# Shaping a minibinder against a bacterial DUF736 domain

An arginine in a target loop is the most distinctive residue of this site, offering a positive charge, a long side chain to pack against and a backbone open to hydrogen bonds. The target is a bacterial DUF736 domain-containing protein, and the binder is an 88-residue minibinder. All structures and binding effects described here are computed predictions, not measurements.

Target sequence: MPVIGTFSAVNNGYAGIFHTLSTNAPIRFLANDRKETESAPDFRIVHGNTEIGAAWRKTRKGSEQTYLRVRIDDPSWPQPIWAILLEATEDDVVRLIWRRDKPEGA

Starting binder: MDPRLEKVLEKIREKYGEEFAQAARRAARVLVEAMKQGNLTLDQAYATGYNVIMFPFPDDNEDAIQAYKDFMDGFVKYLLEEQRKKNQ

The two are predicted to dock like this:
Amino acid sequence: MPVIGTFSAVNNGYAGIFHTLSTNAPIRFLANDRKETESAPDFRIVHGNTEIGAAWRKTRKGSEQTYLRVRIDDPSWPQPIWAILLEATEDDVVRLIWRRDKPEGA
Amino acid sequence: MDPRLEKVLEKIREKYGEEFAQAARRAARVLVEAMKQGNLTLDQAYATGYNVIMFPFPDDNEDAIQAYKDFMDGFVKYLLEEQRKKNQ
């Protein structure tokens, strides 16, 4: 249920560390300048030269505040993770925030 | 509850509606109690706020996520102000 990554805004995206109990890896969010469709992600997420996920900027009509909806995947995982990326207003830390999915039919 | 937090909650009710304001109020109660126990970090506040606010909603409910973001912007400001007072 934790913050699973911490990032800084950089030119054309974000850079930081994806950190879970078992993983501590530098990753980057790279702006996708060549969107071909409205549903295409706004960012590609990479570890080194390997694309590991994507992110979509979400805005609400009438709001100036946004967040990113983030998908990251690894072949060794049972399923992708979904998280949100939030820009802080007070400490300049951009946080990747995750929770365990609710059980189906619970 | 502190008037600063009550103002944050009222803005959420106005923008998103009563059900999201009630979720944010539950998060405020949990987080204020955690402050009383000491050692509440910003990361802990963000994680706790997310879990409490999003509990009754699907992960892709955009209004819930936006309400969460607005709540945390207000709560973190309040938290940091209170921590400064304790360090004086």
């Amino acid at each position: 249920m934790p913050v699973i990554g911490t990032f800084s805004a950089v030119n054309n995206g974000y850079a930081g560390i994806f950190h879970t109990l078992s993983t501590n890896a530098p990753i980057r969010f790279l702006a996708n300048d060549r969107k071909e469709t409205e549903s295409a992600p706004d960012f590609r997420i990479v570890h080194g030269n390997t694309e590991i996920g994507a992110a979509w900027r979400k805005t609400r009509k009438g709001s100036e505040q946004t967040y990113l909806r983030v998908r990251i995947d690894d072949p060794s995982w049972p399923q992708p993770i979904w998280a949100i990326l939030l820009e802080a207003t007070e400490d300049d830390v951009v946080r990747l925030i995750w929770r365990r999915d609710k059980p189906e039919g619970a | 509850m502190d008037p600063r937090l009550e103002k944050v909650l009222e803005k959420i009710r106005e923008k998103y509606g009563e059900e999201f304001a009630q979720a944010a109020r539950r998060a405020a109660r949990v987080l204020v109690e955690a402050m009383k126990q000491g050692n509440l970090t910003l990361d802990q506040a963000y994680a706790t706020g997310y879990n409490v606010i999003m509990f009754p909603f699907p992960d892709d409910n955009e209004d819930a996520i936006q309400a969460y973001k607005d709540f945390m912007d207000g709560f973190v400001k309040y938290l940091l102000e209170e921590q400064r007072k304790k360090n004086q």

That arginine is target R99, and it forms a salt bridge with D59 in the binder loop between helices 3 and 4. Binder Y46, Y50, I65 and Y68 cover a hydrophobic strand surface made of target I84, L86 and I97. Binder helix 4 also reaches target R60 and E90. Each design is made from the running best and compared with it, and all swaps are in the binder.

## Helix 3 and the edges of the interface

Basically, Y16->E with F55->Y leaves predicted binding where it is. In binder helix 1, Y16 packs on target R60, whereas the glutamate finds no steady partner despite its complementary charge. At the end of helix 3, Y55 keeps the backbone hydrogen bond to target K102, which needs no particular side chain. The starting design remains the running best.

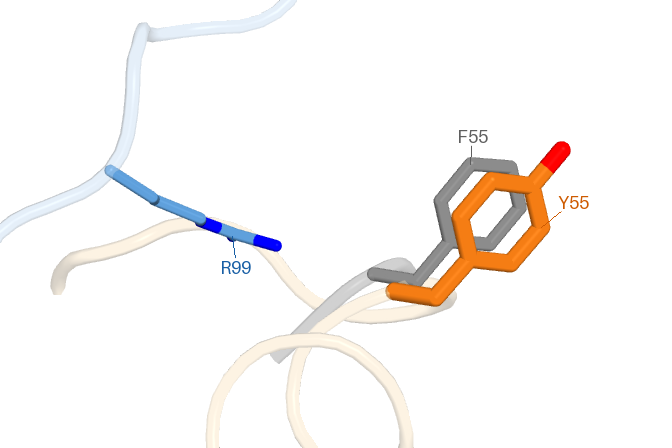
F55->Y beside target R99, with the old side chain in gray, the new one in orange and target residues in blue. Dashes in these pictures mark polar contacts in a single prediction; the discussion ignores those that don't recur across predictions.

For the P58->D and Y68->D variant, predicted affinity declines sharply. Binder P58 only grazes target R99 and K102, but Y68 in helix 4 lies across target I84, L86 and I97. The variant has no reliable docking position. A carboxylate on that hydrophobic surface is a plausible cause, though losing the proline may also loosen the loop.

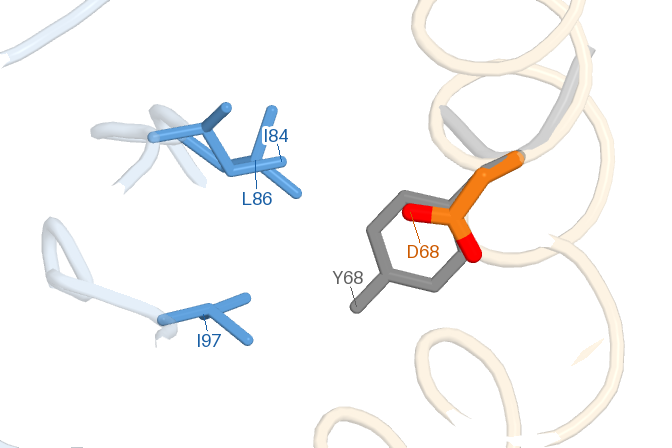
Y68->D laid onto the earlier design's pose, with target I84, L86 and I97.

The variant with Y16->Q and A47->Y behaves as a severely compromised binder in the model. The swaps replace the binder residues that pack on target R60 and P2, respectively, and no dependable complex emerges. Since position 16 has already accepted glutamate, suspicion falls on the bulky ring at position 47 in helix 3.

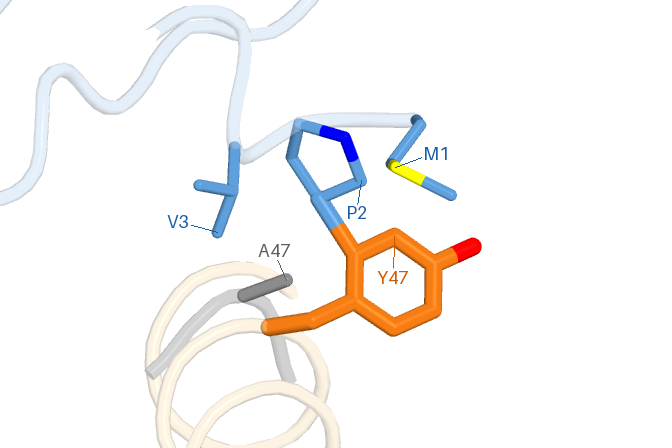
A47->Y near target M1, P2 and V3.

E62->Q with Y68->A, both in helix 4, has a neutral influence on predicted binding. Binder E62 lightly touches target K58, T59 and Y67, and Y68 covers the hydrophobic strands, yet neither replacement holds a steady contact. The binder docks differently, so the result does not show that Y68 is dispensable in the original pose. Neither swap is kept.

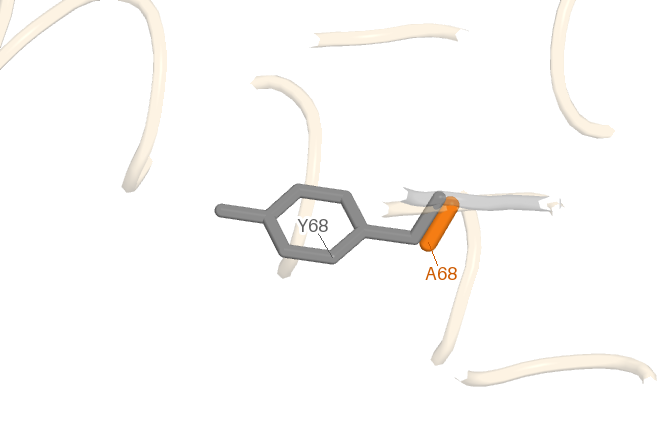
Y68->A with the old binder laid onto the new pose, where no target residue is close enough to draw.

Basically, F55->R pushes predicted binding upward. The backbone hydrogen bond from binder position 55 to target K102 disappears, and the arginine merely brushes target R99 and P103. Binder K15 also comes near the like-charged target R60. Arginine may suit this exposed position better than a hydrophobic ring, but the contacts do not explain the gain. This design becomes the running best.

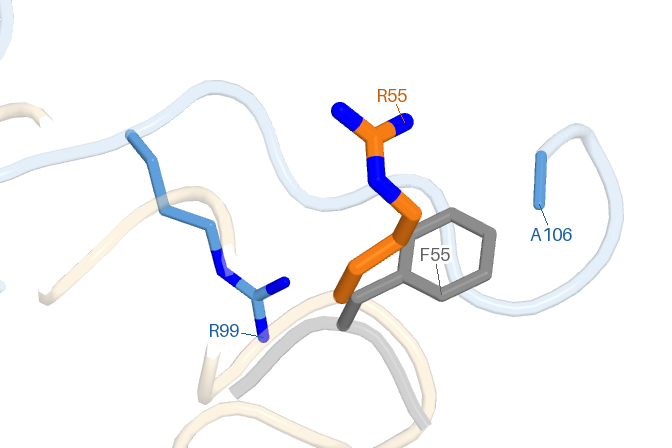
F55->R with target R99 and A106.

## The binder loop and its flanking helices

For the D59->W and K69->N variant, modelled affinity drops steeply. Binder D59 has a salt bridge with target R99 and a backbone hydrogen bond to target R69, while the tryptophan instead packs on target R69 and W82. In helix 4, binder K69 rests on target Q65 and L86, but the asparagine turns to target R60. New contacts from binder helix 1 to target K61 apparently cannot offset these losses.

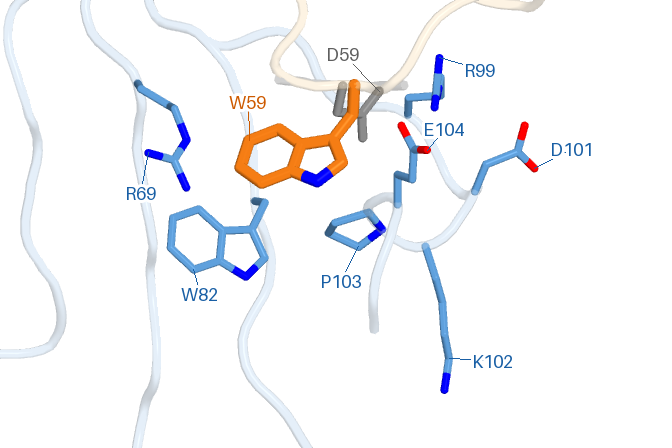
D59->W among target R69, W82, R99 and D101.

Variant Y46->S is predicted to behave as a much weaker binder. From helix 3, the tyrosine spans target L86, A88, R95 and I97, and with serine the binder finds no convincing placement. This swap stands alone, so the loss belongs to position 46. Serine is probably too small and polar to cover that surface.

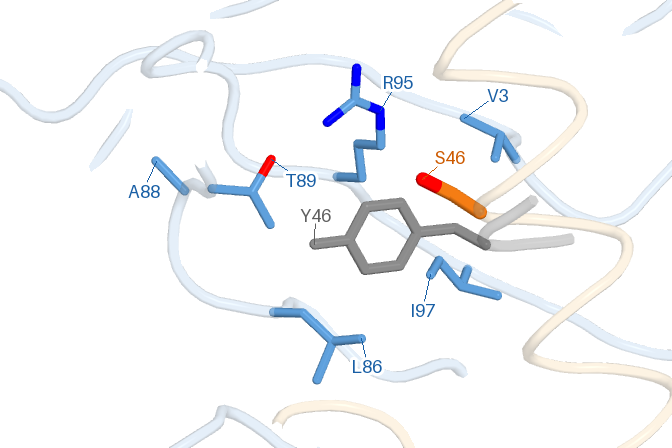
Y46->S facing target L86, A88, R95 and I97.

A47->N with M54->I, both in helix 3, strongly disfavors binding in the model. Binder A47 sits against target P2, and the M54 backbone hydrogen-bonds to target R99. The variant cannot be placed with confidence. Asparagine may crowd the proline, or the branched isoleucine may strain the helix, and the pair does not separate these possibilities.

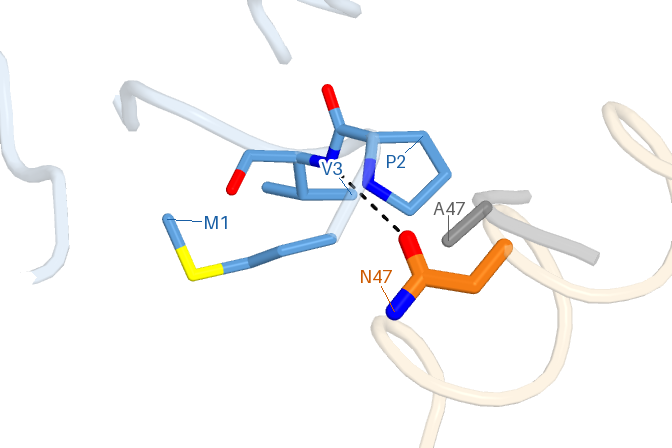
A47->N near target M1, P2 and V3.

Basically, Q66->K with L80->K pushes predicted binding far downward. In helix 4, binder K66 keeps the glutamine's packing on target R60 and adds target Y67. Binder K80 packs on target E90 as the leucine does and also hydrogen-bonds to its backbone. These added contacts do not account for the loss, although a lysine beside target R60 could bring repulsion.

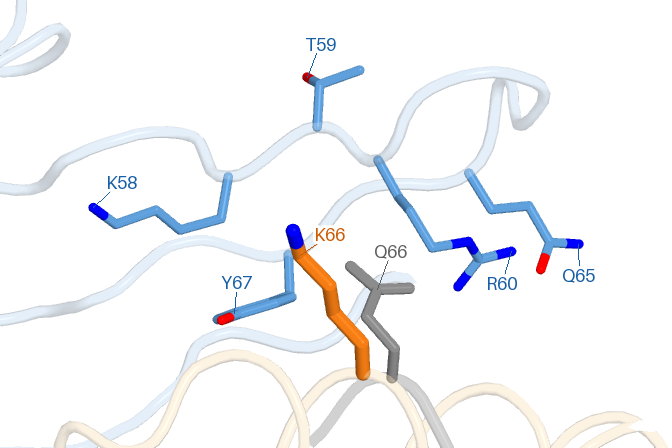
Q66->K with target K58, R60, Q65 and Y67.

For the L42->V and D59->N variant, predicted affinity improves. At binder position 42 in helix 3, packing on target D91 fades to a light touch. Binder N59 trades the salt bridge for hydrogen bonds and packing with target R99 and D101, and binder R55 gains a backbone hydrogen bond to target K102. A neutral amide may fit well between opposite charges, but neither swap is tested alone. Both enter the running best.

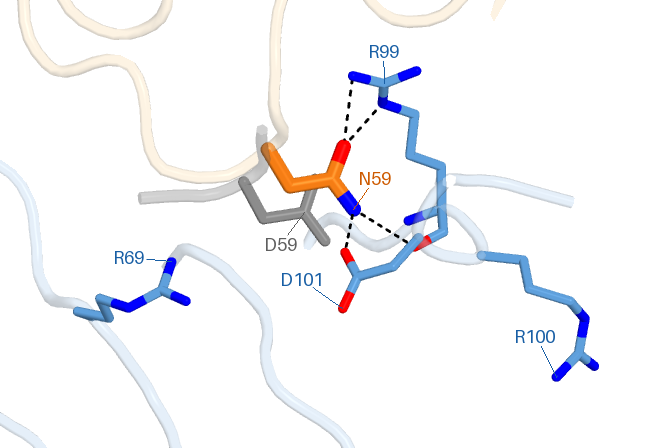
D59->N with target R69, R99, R100 and D101.

The variant with P58->L and D73->I behaves as a badly compromised binder in the prediction. Binder P58 makes only glancing contact with target R99, and D73 in helix 4 packs on target T89. No trustworthy pose remains. The proline may matter for loop shape, or isoleucine may be ill suited to the polar edge around the threonine.

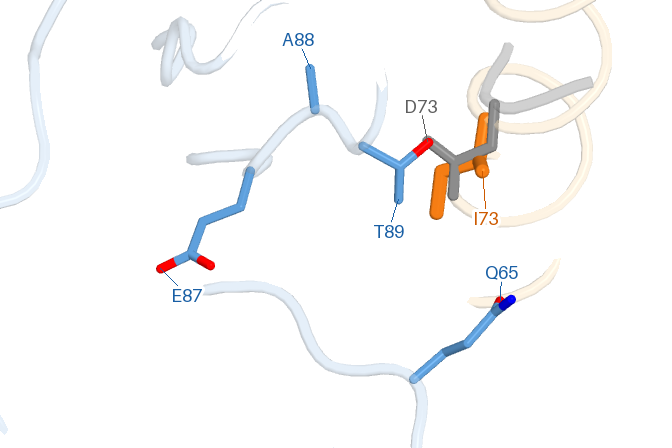
D73->I laid onto the earlier design's pose, with target Q65, E87, A88 and T89.

## The strand surface and its rim

Y50->F with Q66->W, within the binding region, favors predicted binding. In helix 3, binder F50 loses target P2 but keeps the tyrosine's packing on target I84, I97, W98 and R99. Binder W66 extends the glutamine's contact with target R60 and Y67 to target Q65 and T66. Target R60 also exchanges its salt bridge with binder D63 for one with D70 and gains a hydrogen bond from binder Y16. The broad indole may organize this rim, though the credit is shared. Both swaps join the running best.

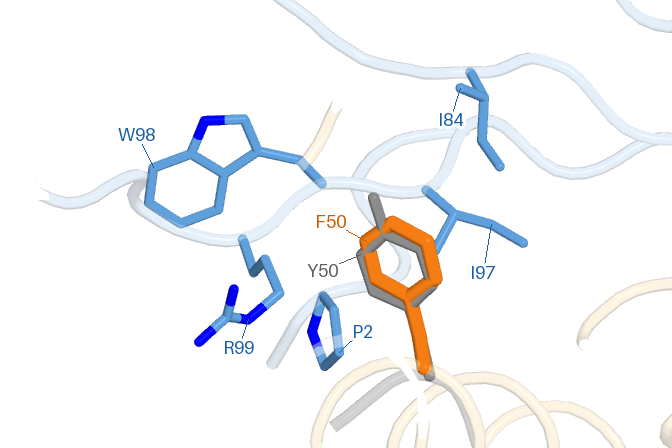
Y50->F against target P2, I84, I97, W98 and R99.

Basically, Y46->Q with N59->W sends predicted binding steeply downward. Binder Q46 still packs on target R95, but without an aromatic face. Binder W59 abandons the asparagine's hydrogen bonds to target R99 and lies against target R69, W82, A83 and I84. A new salt bridge from binder D60 to target R69 does not rescue the design. As before, tryptophan at position 59 accompanies lost contact with target R99.

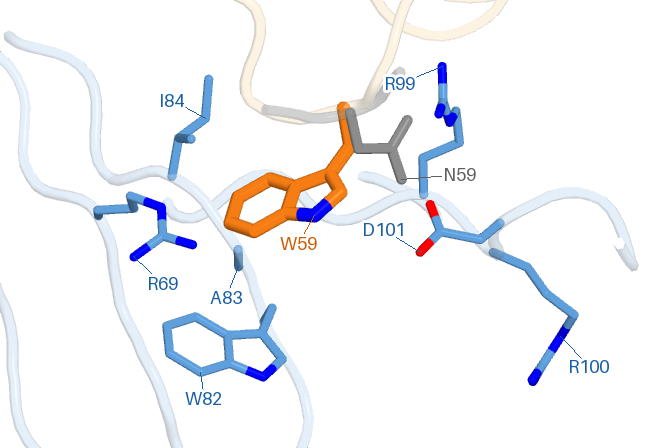
N59->W with target R69, W82, I84 and R99.

For the Y16->F and M54->N variant, computed affinity falls a long way. Without its hydroxyl, binder position 16 loses the hydrogen bond to target R60. Position 54 moves from the fringe of target R99 to the fringe of target M1. The pose shifts, taking binder F50 off target I84 and W98 and onto L86. Asparagine, a poor helix former, may unsettle helix 3, but either swap could contribute.

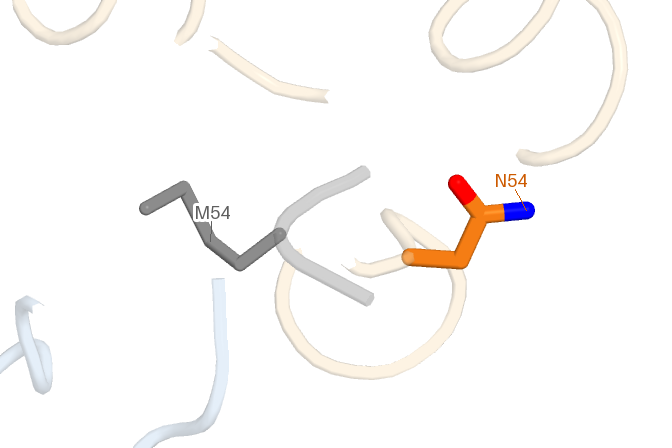
M54->N with the old binder laid onto the new pose, where no target residue is close enough to draw.

The variant with Y46->N and I65->V is modelled as a weaker binder. Binder N46 only skims target V3 and R95, where the tyrosine packs on R95. In helix 4, the shorter V65 loses target Y67 and scarcely reaches I84. The pose shifts and binder F50 leaves target I84 and W98, suggesting that the smaller side chains no longer seat the helices as well.

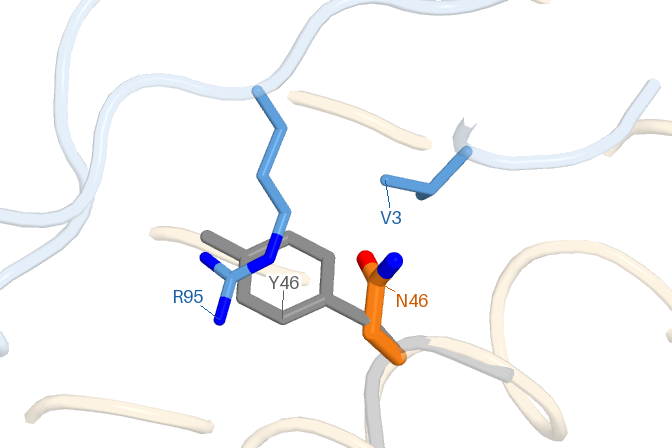
Y46->N with the old binder laid onto the new pose, beside target V3 and R95.

I65->F alone strongly disfavors predicted binding. The ring packs on target Y67 and I84 just as the isoleucine does. However, binder F50 loses target W98, and binder N59 loses its hydrogen bond to the target R99 backbone. The extra bulk probably props the interface open, a cost that new packing between binder Y46 and target L86 does not repay.

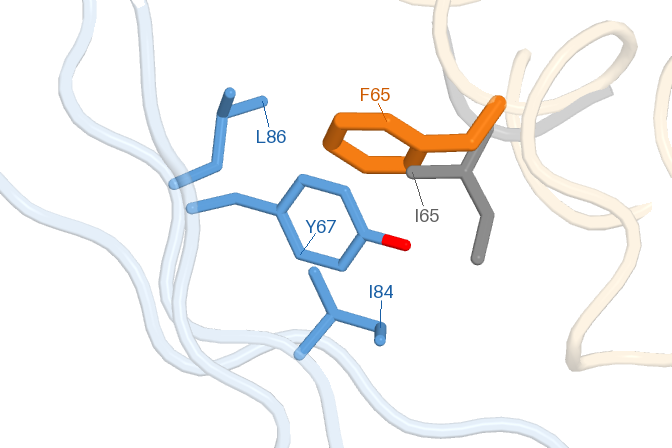
I65->F against target Y67, I84 and L86.

Basically, F50->L with D73->N leaves predicted binding level. Binder L50 retains target I97 and R99 and picks up P2, while giving up I84 and W98. Binder N73 loosens the contact with target T89. Added packing from binder V42 on target R95 and binder Y46 on target L86 may compensate. The running best is unchanged.

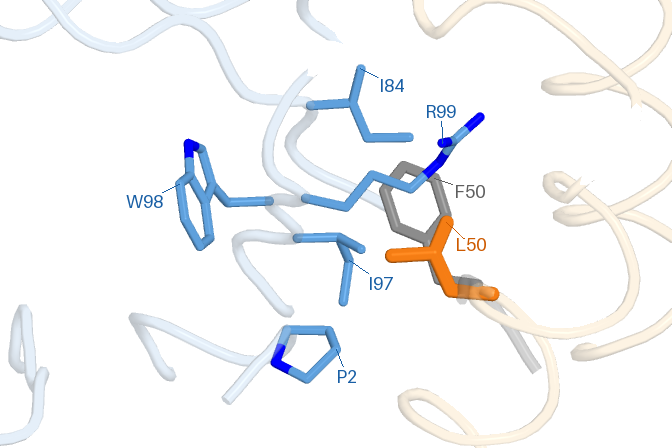
F50->L with target P2, I84, I97, W98 and R99.

## The target loops at R99 and E90

For the N59->D and L80->F variant, predicted affinity improves. Binder D59 restores the original salt bridge with target R99, at the price of the amide's hydrogen bonds and a like charge near target D101. Toward the end of helix 4, binder F80 packs on target E90, which the leucine hardly reaches. Either change may help, and the return to aspartate suggests that asparagine is not essential. Both swaps pass into the running best.

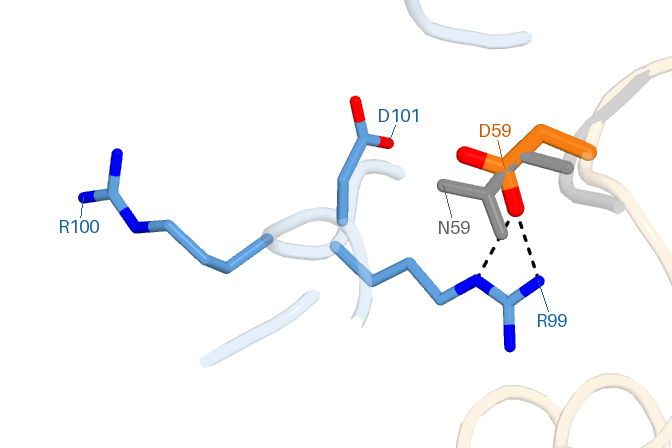
N59->D with target R99, R100 and D101.

The variant with F50->W and M54->E is predicted to be a far poorer binder. Binder W50 keeps target I97 and R99 and gains P2, but loses I84 and W98. Binder E54 replaces a backbone hydrogen bond to target R99 with a salt bridge, while binder F57 loses its own backbone bond to that arginine. Leucine at position 50 gives the same packing partners without a penalty, so the indole's bulk or the disturbed backbone bonding is the likelier cause.

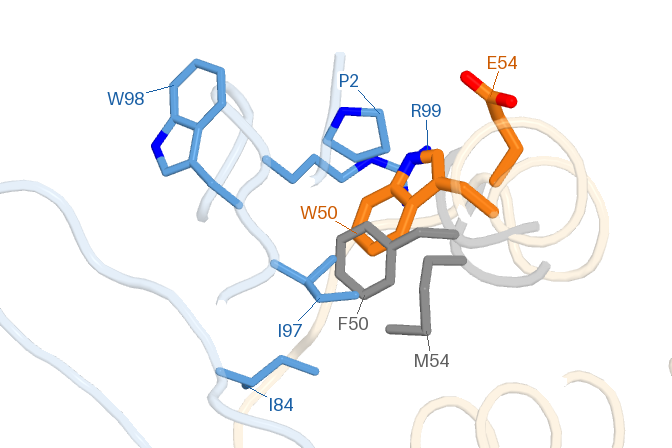
F50->W and M54->E with target P2, I84, I97, W98 and R99.

## What the target wants from a binder

The overall best design is the one produced by N59->D with L80->F. It differs from the start by L42->V, Y50->F, F55->R, Q66->W and L80->F. Its modelled interface is confident, and its predicted binding is far better than that of the starting design.

Final binder: MDPRLEKVLEKIREKYGEEFAQAARRAARVLVEAMKQGNLTVDQAYATGFNVIMRPFPDDNEDAIWAYKDFMDGFVKYLFEEQRKKNQ

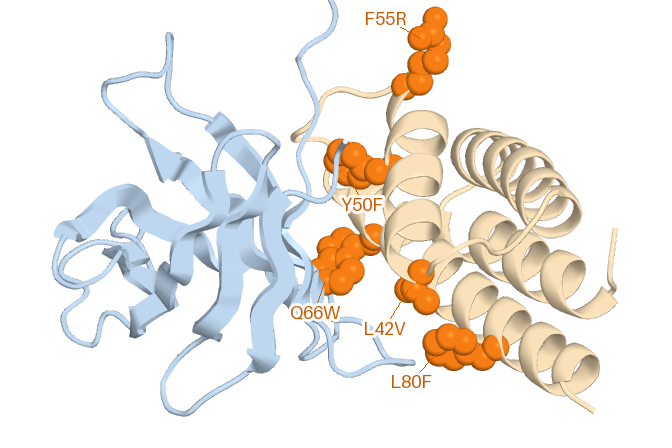
The whole final complex, with the target in pale blue, the binder in pale orange and side chains that differ from the start as orange spheres.

The predictions favor closely fitted hydrophobic cover over target I84, L86 and I97, supplied by binder F50, I65 and Y68. Position 50 appears to accept leucine, whereas phenylalanine at 65 is costly, and alanine at 68 is tolerated only in a different pose. Next to this patch, they favor tyrosine at binder 46 against target R95 and a small alanine at 47 against target P2.

At target R99, the predictions favor aspartate or asparagine at binder 59, backbone hydrogen bonds from M54 and F57, and arginine at 55. Around the rim, they favor binder W66 and D70 at target R60, and F80 at target E90, although both aromatic swaps arrive with a partner.

The clearest changes to avoid are shrinking binder Y46 to serine and enlarging I65 to phenylalanine, since each is tested alone. Paired swaps also argue against enlarging A47, replacing M54 or P58, placing tryptophan at 59 and putting a charge on the hydrophobic strands. Across these predictions, added contacts seem worth little when they disturb the fit around target I84, I97 and R99.